# Reading an Antibody Interface on SufT, One Residue at a Time

The target is the bacterial SufT protein, an auxiliary factor in iron-sulfur protein maturation, and the binder is an antibody Fv made of a heavy-chain and a light-chain variable domain.

Target sequence: MDHEKTLDLGNQIVDKLKTVYDPEIPVNIYDLGLIYNISIDEQSVAHITMTLTAPNCPVAETLPVEVEETVMTIEGIEGCKVEITFDPPWTKDMMSEEAMLDLGFL

Starting antibody, heavy chain then light chain: VH: EVKLVESGGGLVQPGGSLTLSCATSGFTLSDHQMYWVRQTPEKRLEWVAYIRYDASLKYYSDAVKGRFTISRDNAKNTLFLQMSRLKSEDTAVYYCARRNSQGLKYWGQGTSVTVSS VL: DVVMTQTPLSLPVSLGDQASISCRSSQSLVGSPYGGYAHWYLQKPGQSPKLLIYKTSNRVSGVPDRFSGSGSGTDFTLKISRVEAEDLGVYFCSQQPAPYWVTFGGGTKLEIK

Folding the sequences together gives this model.
Amino acid sequence: MDHEKTLDLGNQIVDKLKTVYDPEIPVNIYDLGLIYNISIDEQSVAHITMTLTAPNCPVAETLPVEVEETVMTIEGIEGCKVEITFDPPWTKDMMSEEAMLDLGFL
Amino acid sequence: EVKLVESGGGLVQPGGSLTLSCATSGFTLSDHQMYWVRQTPEKRLEWVAYIRYDASLKYYSDAVKGRFTISRDNAKNTLFLQMSRLKSEDTAVYYCARRNSQGLKYWGQGTSVTVSS
Amino acid sequence: DVVMTQTPLSLPVSLGDQASISCRSSQSLVGSPYGGYAHWYLQKPGQSPKLLIYKTSNRVSGVPDRFSGSGSGTDFTLKISRVEAEDLGVYFCSQQPAPYWVTFGGGTKLEIK
């Protein structure tokens, strides 16, 4: 895969993830710090490693599927897989500065 | 060079069972969600079943729920549709399909199932 | 339950004619990642369906520009500006209301008068 095409797809994935919101915290999941890794393999399959704000979060069954489907809207993506991890556990310090300001933590 | 090849169709009596297979090649099956779609003798296309890439989610159309089971063996690059308590309405050509960002882009040639006395 | 109603069921044409196929969804899916769009498939005799148009108006690579799709909400249209012999077959519109669920219209047979 072309180096520039891979970078462009990665940027499009970030932009799309910024449209996906956590139902408990009114911040998109990218700025919330839930996305730990984004990679695109040689077959144009996106591999996303992410977490949830808590291990028993009620959206654990649905948010990964929403992420997969949102990424699948990007032209050039052949598939998408999401891995959920709690290592490291999410903390509020993982949020972007913009998200902390929006929530009134700063 | 994505290839999907269905097999296991045939003639069966009402109430009978069949298992369909879909052999896949040219891609890593464990990276992809998969579908069964059937085409009736009237040429209507009907979604039948869905399975997530790790088999953690399976969904069925109302017409087949409780009677059909979708499964996958990712190590053998094979998708399955186990059909039981077959009815005349299940007579169709059965396709396995894989999608990409554009839609159901990749289809097999289909395997024919006829449910008749 | 999303039902797609496709008209006409049979569309006889002469080569070189414009053809237009209509597809209406029983409910609007605007706001879902795939559900607000229609997709179009062509099935030529003896073949499996092939994806032709995705997300209402985008042609799959290799599809001639005489094919165009349009629509929004519940109403979608496929047009062929100049029908050629290789365009003959059955056209299906489709929506994907959920990741697992694909629904299809009843099909339109494009055939020679």
């Amino acid at each position: 895969m072309d180096h520039e095409k891979t970078l462009d797809l990665g940027n499009q994935i970030v932009d799309k993830l910024k449209t996906v919101y956590d139902p408990e915290i009114p911040v998109n999941i990218y700025d919330l710090g839930l996305i730990y890794n984004i990679s695109i393999d040689e077959q144009s399959v996106a591999h996303i490693t992410m977490t949830l704000t808590a291990p028993n979060c009620p959206v654990a069954e649905t948010l990964p599927v929403e992420v997969e489907e949102t990424v699948m809207t990007i032209e050039g993506i052949e598939g998408c897989k999401v891995e959920i991890t709690f290592d490291p556990p999410w903390t509020k310090d993982m949020m972007s500065e913009e998200a902390m300001l929006d929530l009134g933590f700063l | 060079e994505v290839k999907l090849v269905e097999s296991g169709g045939g003639l069966v009596q009402p109430g009978g069972s069949l298992t369909l297979s879909c052999a896949t090649s040219g891609f890593t099956l464990s990276d992809h969600q998969m579908y069964w779609v059937r085409q009736t003798p009237e040429k209507r296309l009907e979604w039948v079943a869905y399975i997530r890439y790790d088999a953690s989610l399976k969904y069925y159309s109302d017409a087949v729920k409780g009677r059909f089971t979708i499964s996958r063996d990712n190590a053998k690059n094979t998708l399955f549709l186990q059909m039981s308590r077959l009815k005349s309405e299940d007579t169709a050509v059965y396709y396995c399909a894989r999608r990409n960002s554009q839609g159901l882009k990749y289809w097999g040639q289909g395997t024919s199932v006829t449910v008749s006395s | 339950d999303v039902v797609m109603t496709q008209t006409p069921l049979s569309l006889p044409v002469s080569l070189g004619d414009q053809a237009s196929i209509s597809c209406r969804s029983s409910q609007s899916l605007v706001g879902s990642p795939y559900g607000g769009y229609a997709h179009w498939y062509l099935q030529k005799p003896g073949q499996s369906p092939k994806l032709l148009i995705y997300k209402t108006s985008n042609r799959v690579s290799g599809v001639p520009d005489r094919f165009s799709g349009s629509g929004s909400g519940t109403d979608f249209t496929l047009k062929i500006s100049r029908v050629e012999a290789e365009d003959l077959g059955v056209y299906f519109c489709s929506q994907q209301p959920a990741p697992y669920w694909v629904t299809f219209g009843g099909g339109t047979k494009l055939e020679i008068k």

Residues are numbered sequentially along each chain, not by an antibody numbering scheme. Every structure and every outcome described here is computed by a prediction model; none is measured.

## The site on the target

The antibody sits on a helix of the target that carries Glu68, Glu69, Met72 and Thr73, on the loop that follows it (Ile74 to Glu78), and on nearby strands that include Asp41, Val45, Cys80 and Lys81. The surface is rich in acid, with Lys81 as a basic exception. In the starting model, heavy-chain Arg52, Arg98 and Arg99 form salt bridges with target Glu68, Glu78 and Glu69. Heavy-chain Asp31 pairs with target Lys81, and light-chain Tyr54 and Lys55 reach Glu75 and Thr73.

Each mutant below is compared with the template, the best design so far.

## CDR-H3 against the target's loop

The first mutant puts leucine in place of heavy-chain Ser101. The serine side chain hydrogen-bonds to the backbone of target Ile74 and Ile77, and its own backbone pairs with that of Ile77. The mutant ranks far worse, and the template stands. The model finds no dependable position for the leucine. Its side chain cannot hydrogen-bond, which may contribute, but the contacts do not explain so large a drop.

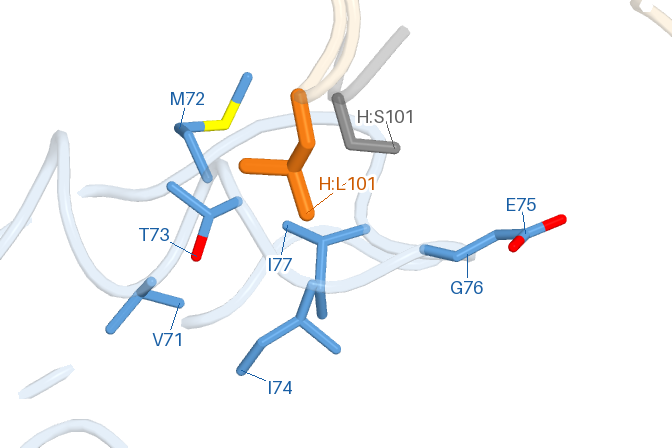
Leucine in place of heavy-chain Ser101, laid onto the template's pose near target residues Val71 to Ile77, with the old side chain gray, the new one orange and the target blue. Dashes in these pictures mark polar contacts in a single prediction; a bond that most other predictions lack is treated as absent in the text.

Next comes lysine in place of heavy-chain Asn100, a residue that hydrogen-bonds to target Glu78 and packs against it. This mutant also ranks far worse and is dropped. A positive charge beside a glutamate looks sensible on paper, yet the lysine has no reliable modelled placement, and the contacts leave the result unexplained.

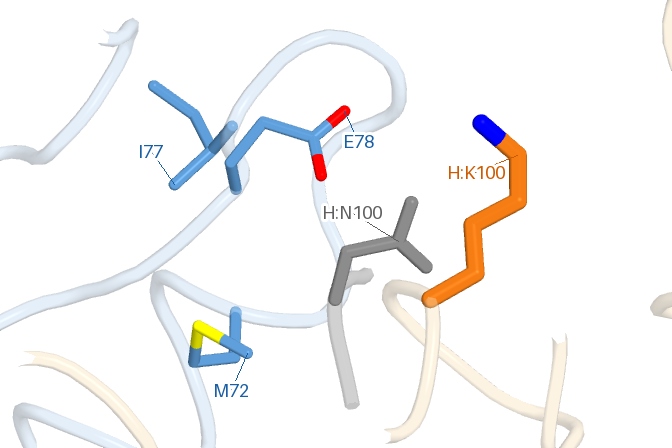
Lysine in place of heavy-chain Asn100, near target Met72, Ile77 and Glu78.

## CDR-H1 over the acidic helix

Here arginine takes the place of heavy-chain Gln33, whose side chain hydrogen-bonds to target Glu69. The mutant ranks better and becomes the new template. Arg33 forms salt bridges with both Glu68 and Glu69 and hydrogen-bonds to the backbone of Cys80. The likely reason is charge: a positive side chain suits a pair of neighboring acids better than a neutral one.

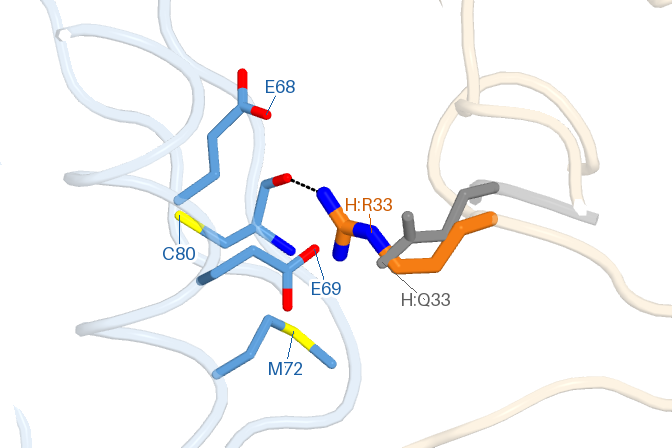
Arginine in place of heavy-chain Gln33, near target Glu68, Glu69, Met72 and Cys80.

At the edge of the same loop, asparagine replaces heavy-chain Thr28, which makes no steady contact with the target. The mutant ranks level with the template, which is kept. Asn28 only grazes target Gln43, so a near-neutral result is unsurprising.

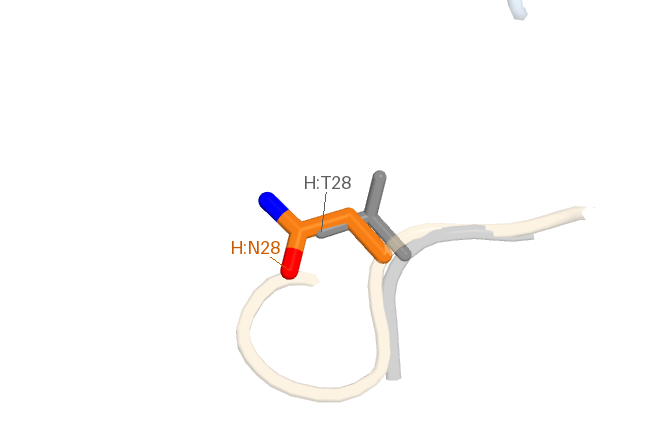
Asparagine in place of heavy-chain Thr28, with no target residue close enough to be drawn.

Position 33 is then tested with threonine in place of the newly installed Arg33, putting both salt bridges and the Cys80 hydrogen bond at stake. The outcome is far worse, and Arg33 stays. Thr33 has no steady contact with the target. Nearby, heavy-chain His32 loses its contacts with Glu78 and heavy-chain Leu57 its packing on Val65, while light-chain Tyr34 gains packing on Glu69. A short, uncharged side chain probably cannot replace what arginine does between the two glutamates.

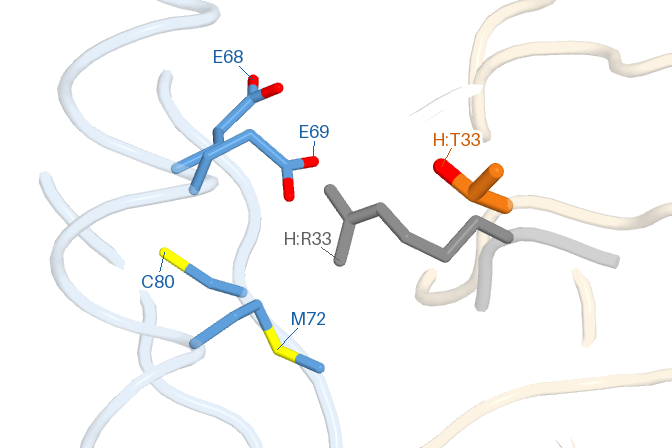
Threonine in place of heavy-chain Arg33, near target Glu68, Glu69, Met72 and Cys80.

## CDR-H2 and the arms that reach Glu78

This mutant carries two replacements: glutamine in place of heavy-chain Tyr53 and phenylalanine in place of heavy-chain Leu57. Tyr53 hydrogen-bonds to target Glu68 and to the backbone of Val82, and packs on Glu68 and Lys81; Leu57 packs on Val65. Together they rank far worse, and the template is unchanged. Neither new side chain is placed with confidence. Glutamine lacks the aromatic ring of Tyr53, a plausible cost, but the pair cannot show which replacement does the harm.

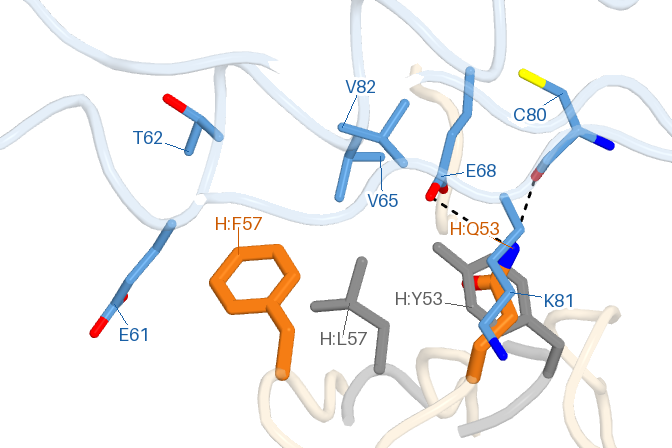
Glutamine in place of heavy-chain Tyr53 and phenylalanine in place of heavy-chain Leu57, near target Glu61, Thr62, Val65, Glu68, Cys80, Lys81 and Val82.

In CDR-H3, arginine replaces heavy-chain Tyr106, which hydrogen-bonds to target Glu78. The mutant ranks worse, though not drastically so, and is set aside. Arg106 makes no steady contact with the target. Its charge should attract Glu78, but no such pairing is modelled; the lost tyrosine hydrogen bond is the likelier cause.

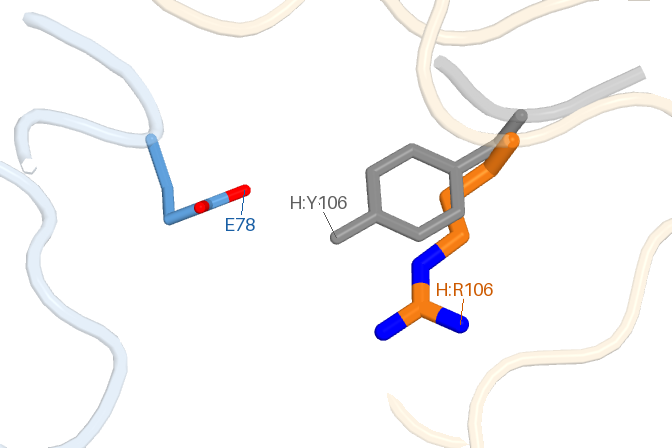
Arginine in place of heavy-chain Tyr106, near target Glu78.

Lysine in place of heavy-chain Arg98 is a gentler swap, keeping the positive charge where arginine forms a salt bridge with target Glu78. Even so, the mutant falls far below the template, which remains. Lys98 has no trustworthy position in the model. Arginine's larger charged group can form more hydrogen bonds than lysine's, and that may matter here, though no contact confirms it.

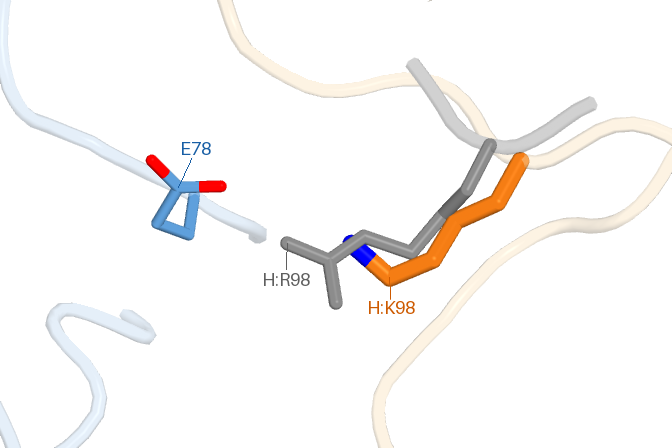
Lysine in place of heavy-chain Arg98, near target Glu78.

## CDR-H1 revisited: Arg33 and Asp31

Methionine now stands in place of heavy-chain Arg33, a long but uncharged side chain where arginine bridges target Glu68 and Glu69 and reaches the Cys80 backbone. It ranks worse, and arginine is retained. Met33 packs on Glu68, and light-chain Tyr34 gains packing on Glu69. In exchange, Leu57 lets go of Val65, heavy-chain Ser101 loses a hydrogen bond to the Gly76 backbone, and light-chain Tyr54 no longer packs on Glu75. Length without charge seems a poor match for two acids.

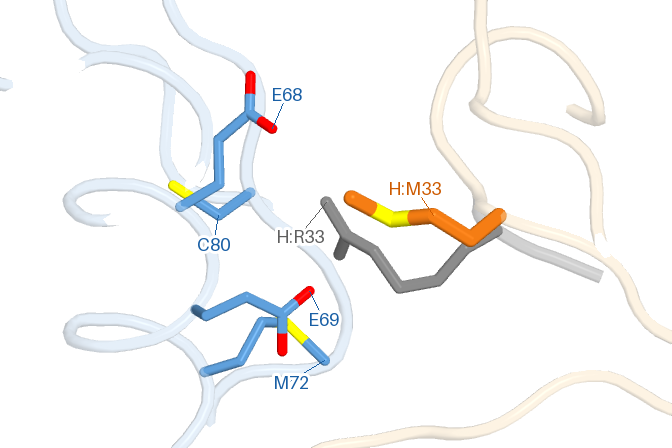
Methionine in place of heavy-chain Arg33, near target Glu68, Glu69, Met72 and Cys80.

Two residues away, glutamine replaces heavy-chain Asp31. The aspartate forms a salt bridge with target Lys81 and packs on Val45 and Lys81, although it also sits near Asp41, a like charge. The mutant ranks far worse; Asp31 stays. The glutamine is not confidently placed. Neutralizing the aspartate would relieve the repulsion from Asp41 but give up the pairing with Lys81, and the latter probably weighs more.

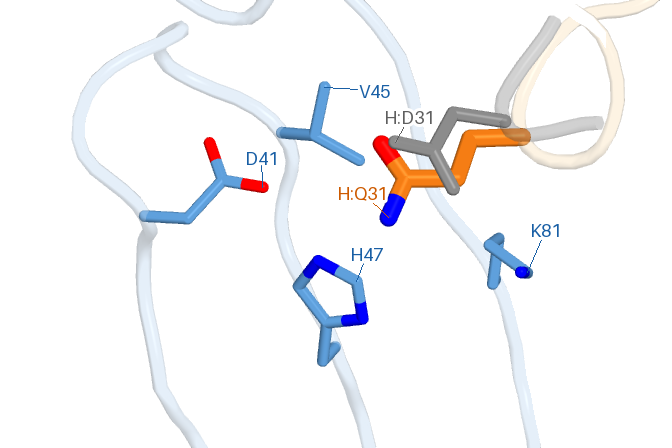
Glutamine in place of heavy-chain Asp31, laid onto the template's pose near target Asp41, Val45, His47 and Lys81.

## Tyrosines and CDR-H3 around the helix end

Two tyrosines become leucine in one mutant: heavy-chain Tyr50, which just brushes target Glu69, and light-chain Tyr54, which hydrogen-bonds to Glu75 and packs on it. The result is far worse, so both tyrosines remain. Neither leucine settles into a clear pose. Leucine cannot keep the hydrogen bond to Glu75, which may explain part of the loss, but the two effects are not separated.

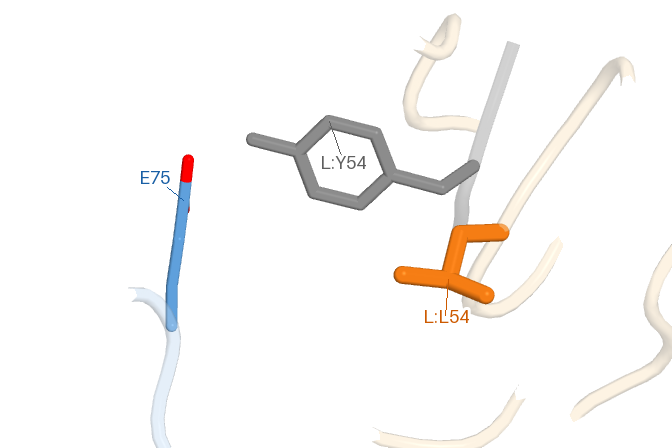
Leucine in place of light-chain Tyr54, near target Glu75.

Heavy-chain Arg98, the partner of target Glu78, is next exchanged for histidine. This too ranks far worse, leaving arginine in the template. His98 has no firm modelled position. Histidine is smaller and mostly uncharged at neutral pH, so a weaker pairing with the glutamate is a reasonable inference.

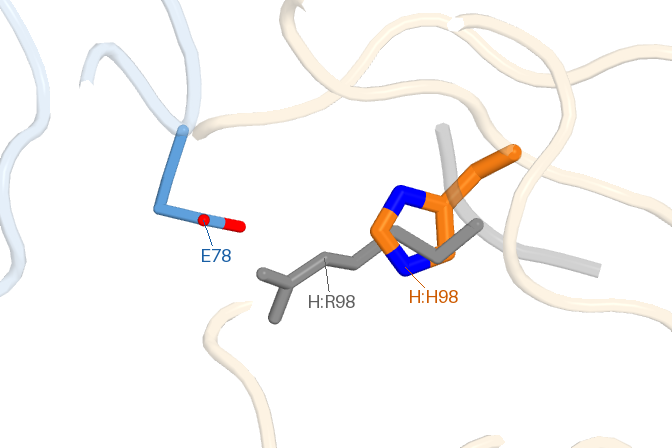
Histidine in place of heavy-chain Arg98, near target Glu78.

Another double mutant has aspartate in place of heavy-chain Ser101 and leucine in place of light-chain Tyr34. In the template, Ser101 hydrogen-bonds to the backbone of target Ile74, Gly76 and Ile77, along with its backbone pairing to Ile77, and Tyr34 hydrogen-bonds to Glu69. The pair ranks far worse and is discarded. Neither side chain is reliably placed. Adding a negative charge to an acidic neighborhood is a likely problem, but the loss of Tyr34 may share the blame.

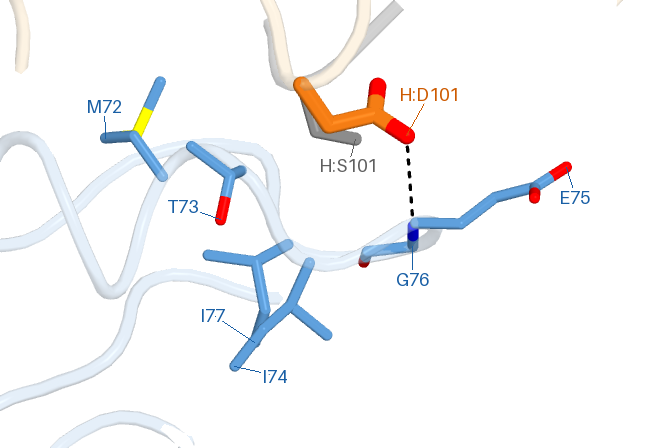
Aspartate in place of heavy-chain Ser101, near target residues Met72 to Ile77.

## Charge and surface across CDR-H1 and CDR-H3

Glutamate in place of heavy-chain Arg33 reverses the charge facing target Glu68 and Glu69. The mutant ranks far worse, and Arg33 is kept. Glu33 makes no steady contact; His32 loses its hydrogen bond to the Glu78 backbone, Leu57 its packing on Val65, and heavy-chain Arg99 its salt bridge with Glu69. Repulsion between like charges is the simplest explanation.

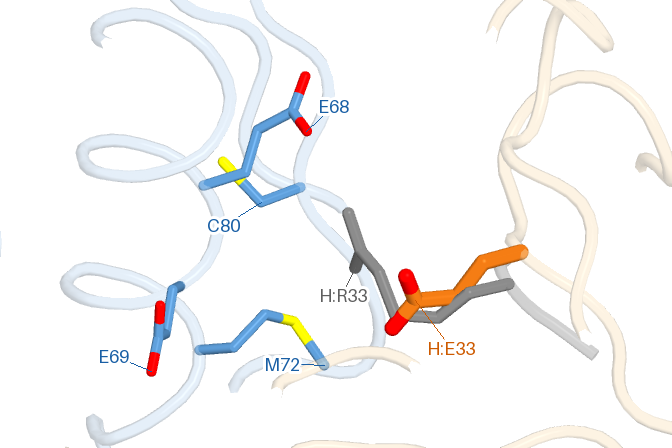
Glutamate in place of heavy-chain Arg33, near target Glu68, Glu69, Met72 and Cys80.

Glutamine in place of heavy-chain Asp31 returns, now joined by asparagine in place of heavy-chain Ser101. At stake are the salt bridge to target Lys81 and the hydrogen bonds to the 74–77 loop. The pair ranks far worse, and the template holds. Neither residue has a confident pose. Since the Asp31 replacement alone already ranks far worse, this mutant says little about asparagine at 101.

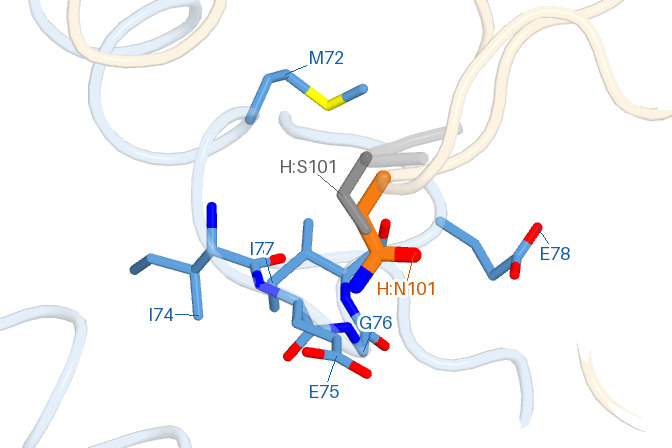
Asparagine in place of heavy-chain Ser101, laid onto the template's pose near target Met72 and Ile74 to Glu78.

Asparagine in place of heavy-chain Thr28 also reappears, paired with tyrosine in place of heavy-chain Ser101. Thr28 still has no steady contact, while Ser101 holds the loop through its hydrogen bonds. This mutant ranks better and becomes the template. Tyr101 packs on Ile74, Glu75, Gly76 and Ile77 and keeps the backbone pairing with Ile77. Asn28 again only skims Gln43. Some contacts disappear: Leu57 on Val65, Tyr34's hydrogen bond to Glu69, and Tyr54's packing on Glu75. The broad aromatic ring probably makes up for them, especially as the Thr28 replacement alone was neutral on the earlier template.

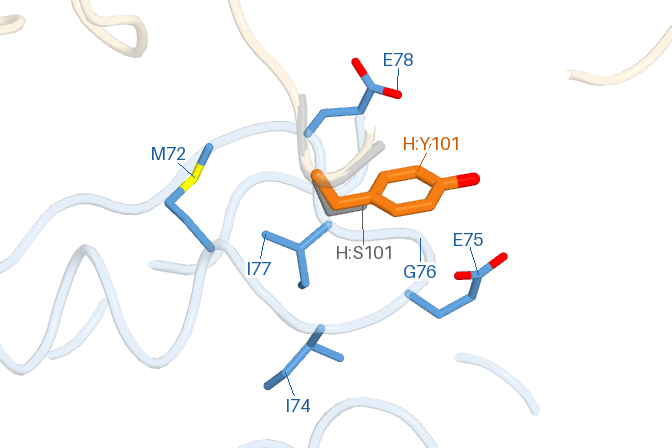
Tyrosine in place of heavy-chain Ser101, near target Met72 and Ile74 to Glu78.

## CDR-L3 and the base of CDR-H3

On the light chain, tyrosine replaces Pro99, which packs on target Glu69. The mutant ranks better and is carried forward. Tyr99 packs on both Val65 and Glu69, and heavy-chain Arg33 gains packing on Met72. A larger, aromatic side chain plausibly covers more of the helix than proline can.

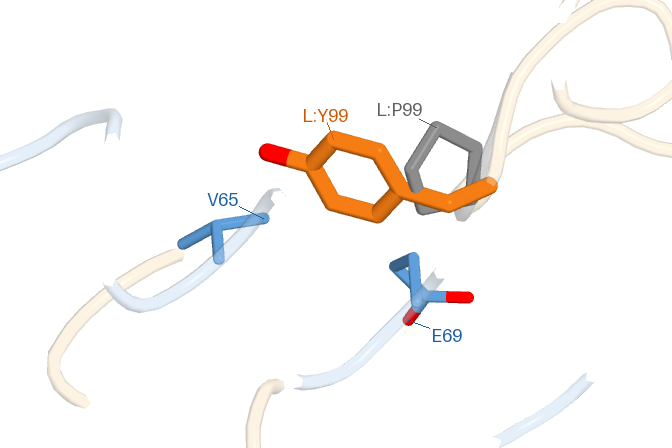
Tyrosine in place of light-chain Pro99, near target Val65 and Glu69.

Finally, tryptophan replaces heavy-chain Arg99, which forms a salt bridge with target Glu69. The mutant ranks far worse, and the template survives. Trp99 packs on Met72, and Tyr54 regains packing on Glu75. Against that, the heavy-chain Ser30 backbone loses its hydrogen bond to Lys81, Arg33 its bond to the Cys80 backbone, and Tyr53 its bond to Glu68. Aromatic packing apparently does not repay the lost charge pairing.

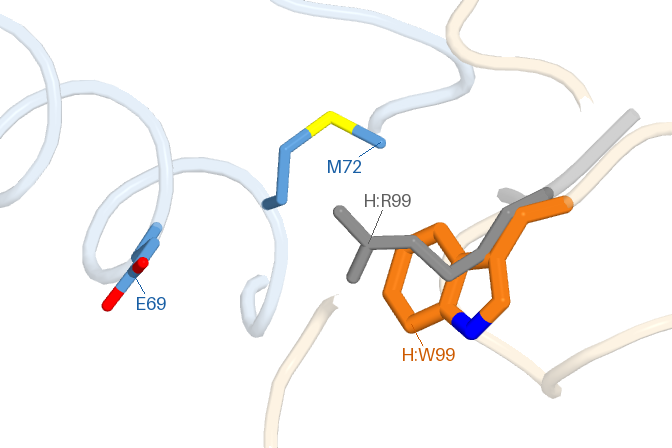
Tryptophan in place of heavy-chain Arg99, near target Glu69 and Met72.

## The best design as a whole

The best design is the template that carries light-chain Tyr99. It differs from the starting antibody by heavy-chain Asn28, Arg33 and Tyr101 and light-chain Tyr99, and it is predicted to rank far better than the start.

Best design, heavy chain then light chain: VH: EVKLVESGGGLVQPGGSLTLSCATSGFNLSDHRMYWVRQTPEKRLEWVAYIRYDASLKYYSDAVKGRFTISRDNAKNTLFLQMSRLKSEDTAVYYCARRNYQGLKYWGQGTSVTVSS VL: DVVMTQTPLSLPVSLGDQASISCRSSQSLVGSPYGGYAHWYLQKPGQSPKLLIYKTSNRVSGVPDRFSGSGSGTDFTLKISRVEAEDLGVYFCSQQPAYYWVTFGGGTKLEIK

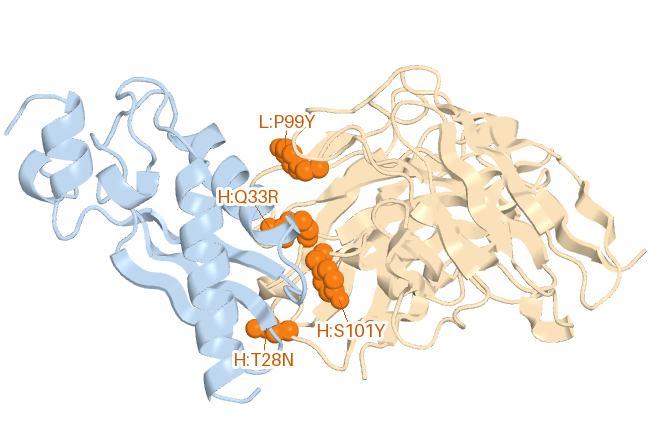
The whole complex, with the target pale blue, the antibody pale orange and the side chains that differ from the start shown as orange spheres.

## What this target wants from a binder

The predictions favor positive charge over the acidic helix. Heavy-chain position 33 wants arginine, facing target Glu68 and Glu69: glutamine ranks lower, and threonine, methionine and glutamate all lose ground. Position 99 also favors arginine over tryptophan, and position 98 favors arginine specifically, since neither lysine nor histidine substitutes for it opposite Glu78. Positive charge is no cure-all, however: lysine at 100 and arginine at 106 both rank lower, so asparagine and tyrosine are preferred there.

Near target Lys81 the preference reverses, and heavy-chain position 31 should keep its aspartate.

Aromatic surface helps in two places. Tyrosine at light-chain 99 suits Val65 and Glu69, and tyrosine at heavy-chain 101 appears to suit the 74–77 loop, though it was tested only alongside the replacement at 28. Leucine at 101 is best avoided; aspartate and asparagine there failed only in company, so their own effects remain open. The same doubt covers heavy-chain Tyr50, Tyr53 and Leu57 and light-chain Tyr34 and Tyr54: keeping them is the cautious choice, not a proven need.